Reading a nanobody interface with a UBA domain

How can a nanobody grip a surface where greasy side chains lie right beside charged ones? Covering hydrocarbon is favorable, but stripping water from a charge is costly unless a polar partner takes its place. The target, a UBA domain-containing protein from Actinomycetota, poses this problem across its helices and a neighboring strand. All structures and binding effects here are computed estimates that only experiments could confirm.

Target sequence: MGETTEIIEPNGGEHSKVESWRLHVLMEAGYPLSLAERLAGSEADLHRAVELVGQGCAPETAVEILL

Starting nanobody: QVQLQESGGGLVQPGSSLRLSCAASGFTFSNYNMHWVRQAPGKGPEWVSIITWDGNETDYATSVKGRFSISRDNPSKTLYLQMNSLRPEDSAVYYCARFTLRLDYDPNGVKAIMYRGQGTQVTVSS

A model of the two together, with the target as the first chain:
Amino acid sequence: MGETTEIIEPNGGEHSKVESWRLHVLMEAGYPLSLAERLAGSEADLHRAVELVGQGCAPETAVEILL
Amino acid sequence: QVQLQESGGGLVQPGSSLRLSCAASGFTFSNYNMHWVRQAPGKGPEWVSIITWDGNETDYATSVKGRFSISRDNPSKTLYLQMNSLRPEDSAVYYCARFTLRLDYDPNGVKAIMYRGQGTQVTVSS
Repeated sequence: MGETTEIIEPNGGEHSKVESWRLHVLMEAGYPLSLAERLAGSEADLHRAVELVGQGCAPETAVEILL
Repeated sequence: QVQLQESGGGLVQPGSSLRLSCAASGFTFSNYNMHWVRQAPGKGPEWVSIITWDGNETDYATSVKGRFSISRDNPSKTLYLQMNSLRPEDSAVYYCARFTLRLDYDPNGVKAIMYRGQGTQVTVSS
């Protein structure tokens, strides 16, 4: 049994899968579900959202900046 | 080095239940959120579910919400997917996955590197 690795590009594929992709990327970045849902349902930039928490911004503060 | 091995798939009738398992090794399992992803023939990969590293938060794709349940056991390094009320449209190869996010300089550029196993086939047919 071998190790398998695959790269998935964001914003690819069917529309419903793109929408689900945004939400779970935000959770993977560290946003609690409720905040991730707010960001995914908004026009907030996904790259900036991931960047902010990756730099140490608290998720609650990042949402205030982005929304 | 990251190794994930899915099991528990099979051929079942509509309305049946299945429990998938995923054995993890080669990384500190309890430090990572885990996911289930499925892929049906002729379609792109579909995200199914996430569970946080500590098991405290979960989420599901709309198509499976209320029917599927993700869980993990960190001491045994095992991820699970309980699938109830299976439908023919749930037929797919199911992968457990760990992601790593990468930013790039494209304003919309968030890329995910997926680490997954070889998958386990679930076929729901009458």

Numbering is sequential along each chain. Every substitution is in the binder, and each mutant is compared with the baseline, the best design so far.

The binder's Phe99, in CDR3, rests against the target's His24 and Glu28. What does F99K do?

Prediction: Binding is predicted to weaken greatly, and the complex cannot be modelled reliably. Lysine could in principle pair with the glutamate, but that apparently does not make up for the lost nonpolar surface.

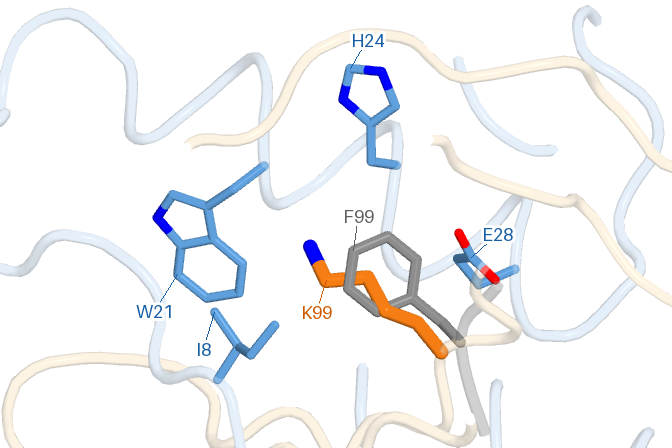
F99K near target Trp21, His24 and Glu28, with the old side chain gray, the new one orange and target residues blue. Here and below, any dashes link polar atoms that lie close in one sampled model; the discussion ignores those that don't recur across predictions.

In CDR3, the backbone of Gly109 hydrogen-bonds to target His47, and Ala112 touches target Trp21. How does G109T+A112W fare?

Prediction: This mutant scores below the baseline, with no dependable binding geometry. Either lost backbone freedom or added bulk could be responsible.

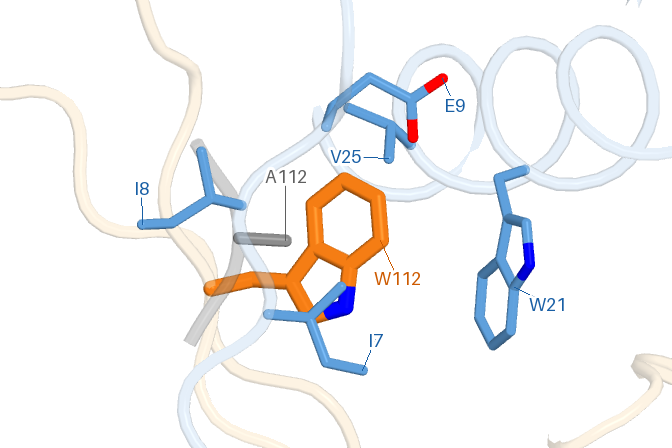
A112W beside target Ile7, Trp21 and Val25.

The binder's Leu101 contacts target Val25, Glu28 and Ala29, while its Val110 meets target Leu46 and His47. What follows from L101R+V110F?

Prediction: Predicted binding is sharply reduced, and the binder's placement is uncertain. A charge enters one largely nonpolar contact and a large ring another, and either may fit badly.

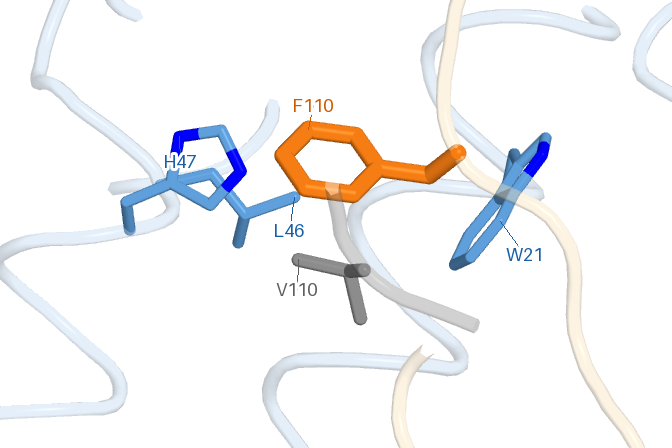
V110F with target Trp21, Leu46 and His47, the old binder overlaid on the new pose.

Met114 in CDR3 only grazes Thr5 and Ile7 on the target's strand. What about M114R?

Prediction: It is expected to be a much weaker binder. No trustworthy pose emerges, and methionine's faint contacts do not explain so large an effect.

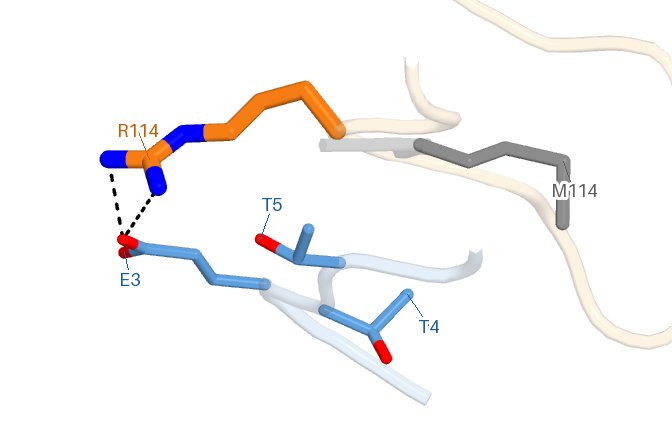
M114R with target Glu3, Thr4 and Thr5, the old binder overlaid on the new pose.

Leu103 of CDR3 lies against the target's helical His47, Val50 and Glu51. How does L103W compare?

Prediction: The mutant scores far below the baseline and has no well-defined pose. The rigid indole is probably too large for the space leucine occupies.

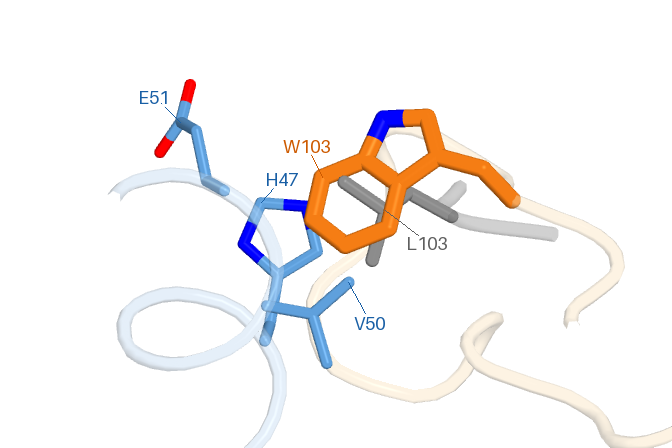
L103W beside target His47, Val50 and Glu51.

Return to the binder's Val110, against target Leu46 and His47. What happens with V110T?

Prediction: It is predicted to bind much worse, with no reliable arrangement of the complex. Threonine is nearly valine's shape, so the likely cost is a hydroxyl where a methyl suits the surface.

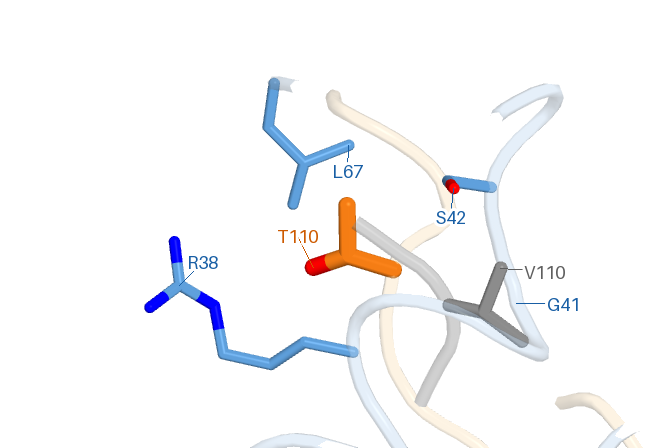
V110T with target Arg38, Gly41, Ser42 and Leu67, the old binder overlaid on the new pose.

Glu57 in CDR2 touches target Leu33 and hydrogen-bonds to its backbone. What is the effect of E57W?

Prediction: Predicted binding is greatly reduced, and the new contacts are uncertain. Tryptophan cannot accept that hydrogen bond as a carboxylate does, which may loosen this edge.

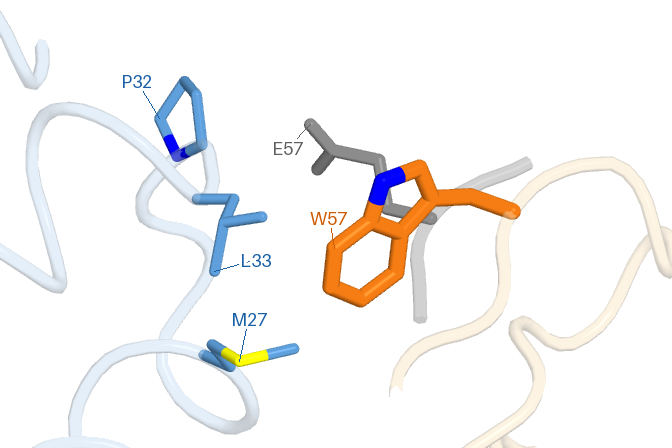
E57W near target Met27, Pro32 and Leu33.

Also in CDR2, Ile50 leans on target Met27. Where does I50R rank?

Prediction: It scores far below the baseline, without a credible pose. A long, charged side chain is presumably a poor partner for methionine. The starting design remains the baseline.

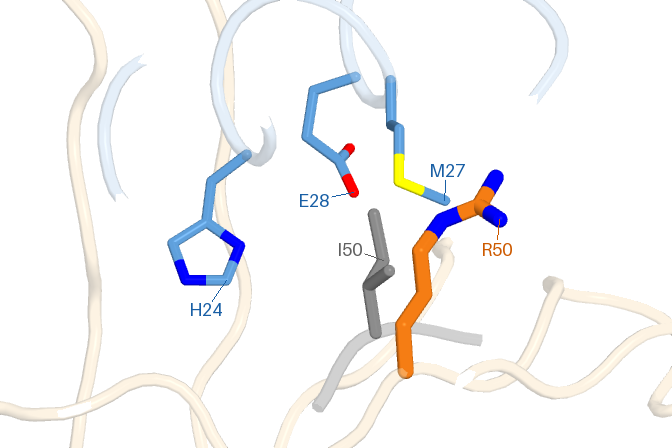
I50R near target His24, Met27 and Glu28.

The binder's Asp59 touches target Leu33, close to the like charge of target Glu37. Its Phe99 covers target His24 and Glu28, and its Pro107 brushes target Asp45 and His47. What does D59N+F99V+P107I do?

Prediction: The combination is predicted to strengthen binding greatly and becomes the baseline. Asn59 contacts target Leu23, Met27 and Leu33, Val99 retains target Glu28, and Ile107 finds no lasting partner. Elsewhere, the binder's Tyr105 gains contact with target His47 and a hydrogen bond to target Glu51. Relief of charge repulsion is a plausible contributor, but no single substitution can be credited.

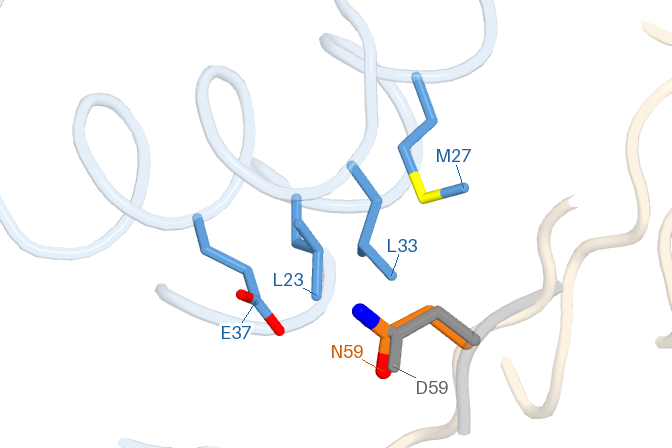
D59N among target Leu23, Met27, Leu33 and Glu37.

His35 in CDR1 hydrogen-bonds to target Glu28, while Asn108 in CDR3 bonds to target Asp45 and touches target His47. How does H35L+N108T fare?

Prediction: A much weaker binder is expected, and its position is unresolved. Leucine cannot hydrogen-bond to the glutamate, and threonine may not reach the aspartate; either loss could matter.

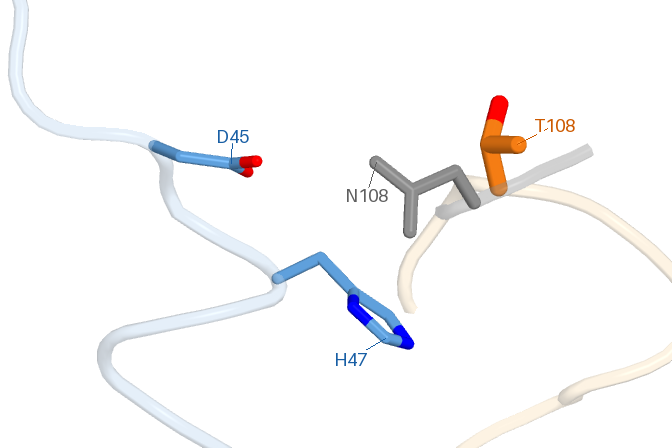
N108T beside target Asp45 and His47.

The binder's Ile107 has no steady partner, and its Lys111 only skims target Glu6 and Ile7. What comes of I107P+K111V?

Prediction: Predicted binding is improved, and both substitutions are carried forward. The restored Pro107 makes no persistent contact, while Val111 rests on target Glu6 and Ile8. The binder's Arg102 gains a salt bridge to target Glu6, though its Asn108 loses the bond to target Asp45. Valine favors an extended backbone and may suit the adjacent target strand, but proline could also help by shaping the loop.

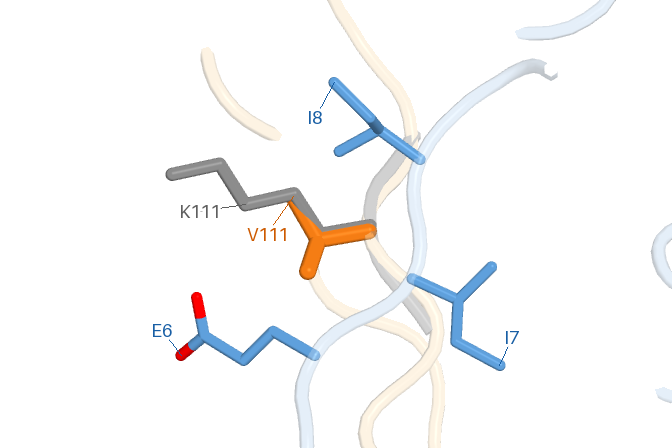
K111V alongside target Glu6, Ile7 and Ile8.

The binder's Tyr105 touches target His47 and hydrogen-bonds to target Glu51. Its Ala112 contacts target Trp21 and pairs backbone to backbone with target Ile7. What about Y105W+A112L?

Prediction: This mutant scores far below the baseline. Trp105 has no stable contact, while Leu112 keeps alanine's interactions and reaches target Val25. Losing the tyrosine hydroxyl may hurt, as may the leucine's bulk.

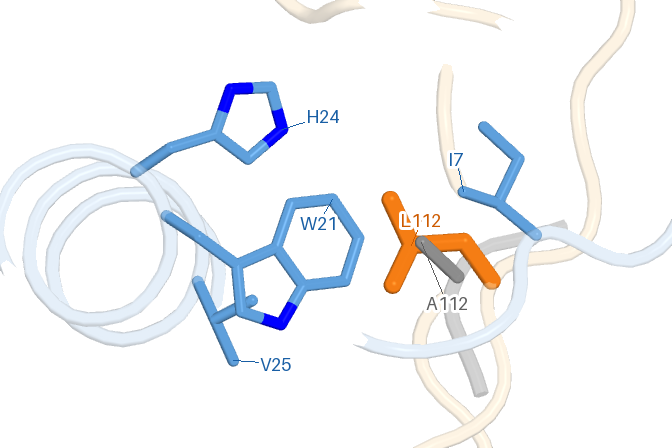
A112L near target Ile7, Trp21, His24 and Val25.

What does A112L do alone, at that same contact with target Ile7 and Trp21?

Prediction: It is predicted to bind much worse. Leu112 touches target Trp21 and Val25, but the backbone bond to target Ile7 is gone. That bond survives in the preceding mutant, so crowding is a likelier common cause than the broken bond itself. An added contact need not mean a better fit.

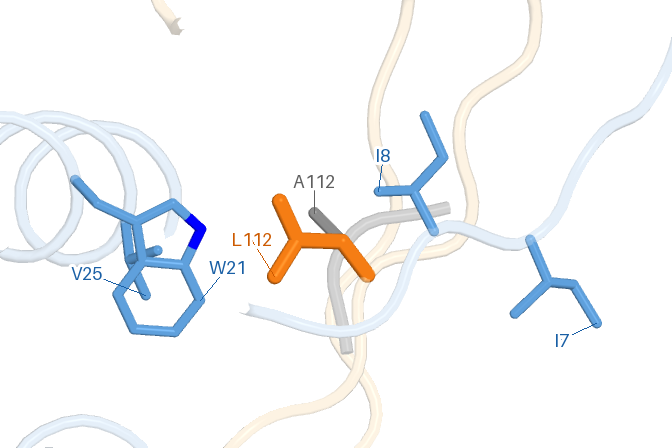
A112L with target Ile7, Ile8, Trp21 and Val25.

The binder's Glu57 bonds to the backbone of target Leu33, and its Asn108 rests on target His47. How does E57D+N108Y compare?

Prediction: Predicted binding is essentially unchanged, and the baseline stays. The shorter Asp57 loses the hydrogen bond and scarcely reaches target Met27 and Leu33, whereas Tyr108 touches and hydrogen-bonds to target Asp45 and His47. A loss and a gain may be cancelling.

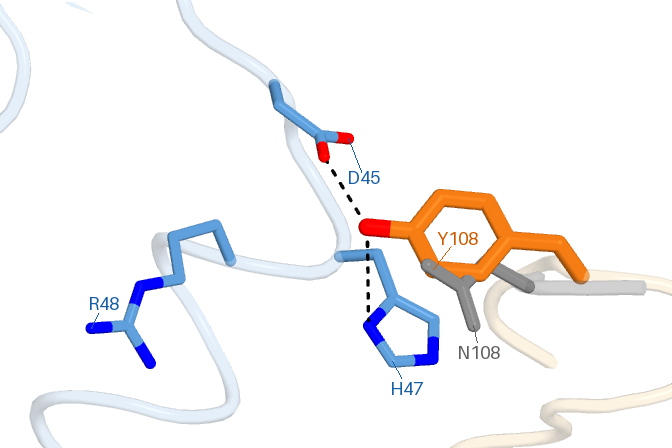
N108Y near target Asp45, His47 and Arg48.

The binder's Leu101 now sits among target Val25, Glu28, Ala29 and Val50. What happens with L101I?

Prediction: The mutant scores above the baseline and replaces it. Ile101 keeps those contacts except for target Ala29. In CDR1, Asn33 gains contact with target Glu28, and His35 touches and hydrogen-bonds to target His24. Moving the side chain's branch preserves its nonpolar character and may let neighboring residues settle closer.

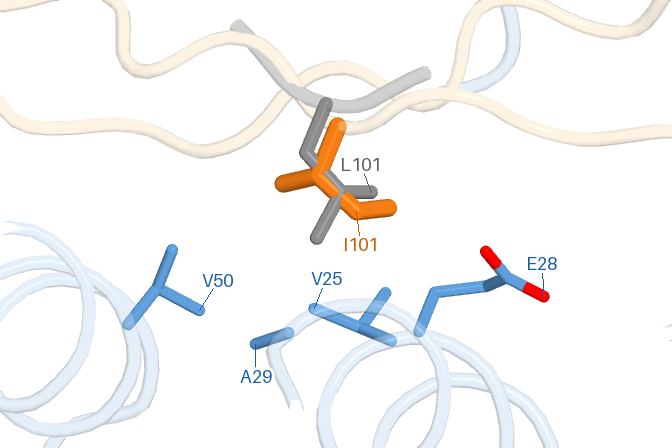
L101I among target Val25, Glu28, Ala29 and Val50.

The binder's Asn33 hydrogen-bonds to target Glu28, and its Ala112 still meets target Ile7 and Trp21. What follows from N33H+A112M?

Prediction: The pair is predicted to weaken binding greatly. His33 still touches target Glu28 but bonds instead to the backbone of target Met27. Met112 keeps its backbone bond while trading target Trp21 for Val25. Crowding may again contribute, though its effect cannot be separated from that of the redirected hydrogen bond.

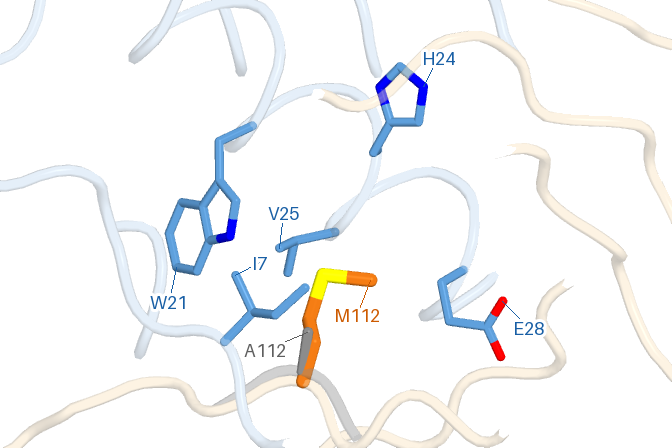
A112M near target Ile7, Trp21 and Val25.

The binder's Asn59 touches target Leu23 and Leu33 and hydrogen-bonds to target Glu37. Its Arg102 pairs with target Glu6, and its Asn108 bonds to target His47. Where does N59V+R102N+N108T rank?

Prediction: It scores far below the baseline. Val59 contacts target Leu23, Met27 and Leu33 but offers no hydrogen bond, Asn102 loses the salt bridge, and Thr108 hardly reaches the target. The binder's Tyr105 also lets go of target His47 and Glu51. Together, these lost polar interactions probably explain the drop.

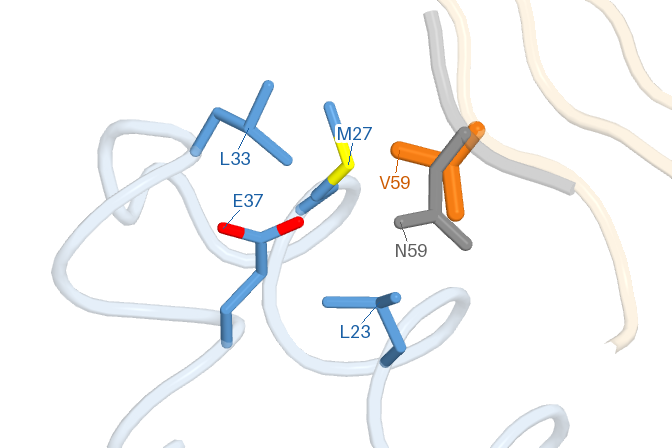
N59V among target Leu23, Met27, Leu33 and Glu37.

In CDR3, Leu103 lies on target His47, Val50 and Glu51, Asn108 bonds to target His47, and Ala112 meets target Ile7 and Trp21. What does L103W+N108S+A112Y do?

Prediction: It is expected to be a far weaker binder, with no reliable model of the complex. The two large rings may not fit, consistent with the separate results for L103W and A112L.

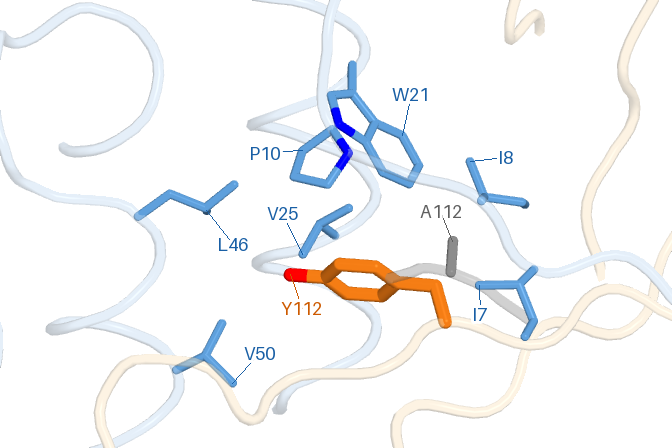
A112Y with target Ile7, Trp21, Val25 and Leu46.

The best design overall carries D59N+F99V+L101I+K111V and is predicted to bind far better than the start.

Final sequence: QVQLQESGGGLVQPGSSLRLSCAASGFTFSNYNMHWVRQAPGKGPEWVSIITWDGNETNYATSVKGRFSISRDNPSKTLYLQMNSLRPEDSAVYYCARVTIRLDYDPNGVVAIMYRGQGTQVTVSS

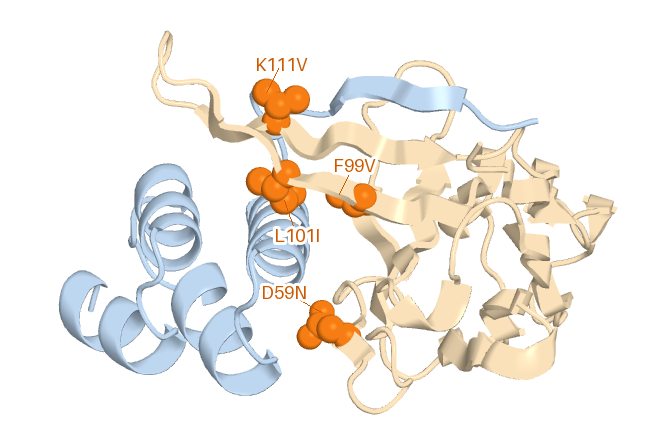
The whole final complex, with the target pale blue, the binder pale orange and side chains that differ from the start as orange spheres.

What, then, does this target want? On its helices, the predictions favor medium-sized aliphatic side chains from the binder: Ile50 against target Met27, Ile101 against target Val25 and Val50, Leu103 against target His47 and Val50, and Val110 against target Trp21 and Leu46. Along the target's strand, they favor backbone pairing by CDR3, with a small Ala112 beside target Ile7 and Trp21, and Met114 retained opposite target Thr5.

Around these contacts, the favored design gives the target's acids polar partners: binder Asn33 and His35 for Glu28, Asn59 for Glu37, Tyr105 for Glu51 and Arg102 for Glu6. Support for these, as for the binder's Val99 and Val111, comes from combined substitutions and is less direct. The predictions argue against added bulk at binder positions 103 and 112, tryptophan at 57, a hydroxyl at 110, positive charge at 50, 99 or 114, and possibly an acid at 59 facing the target's Glu37.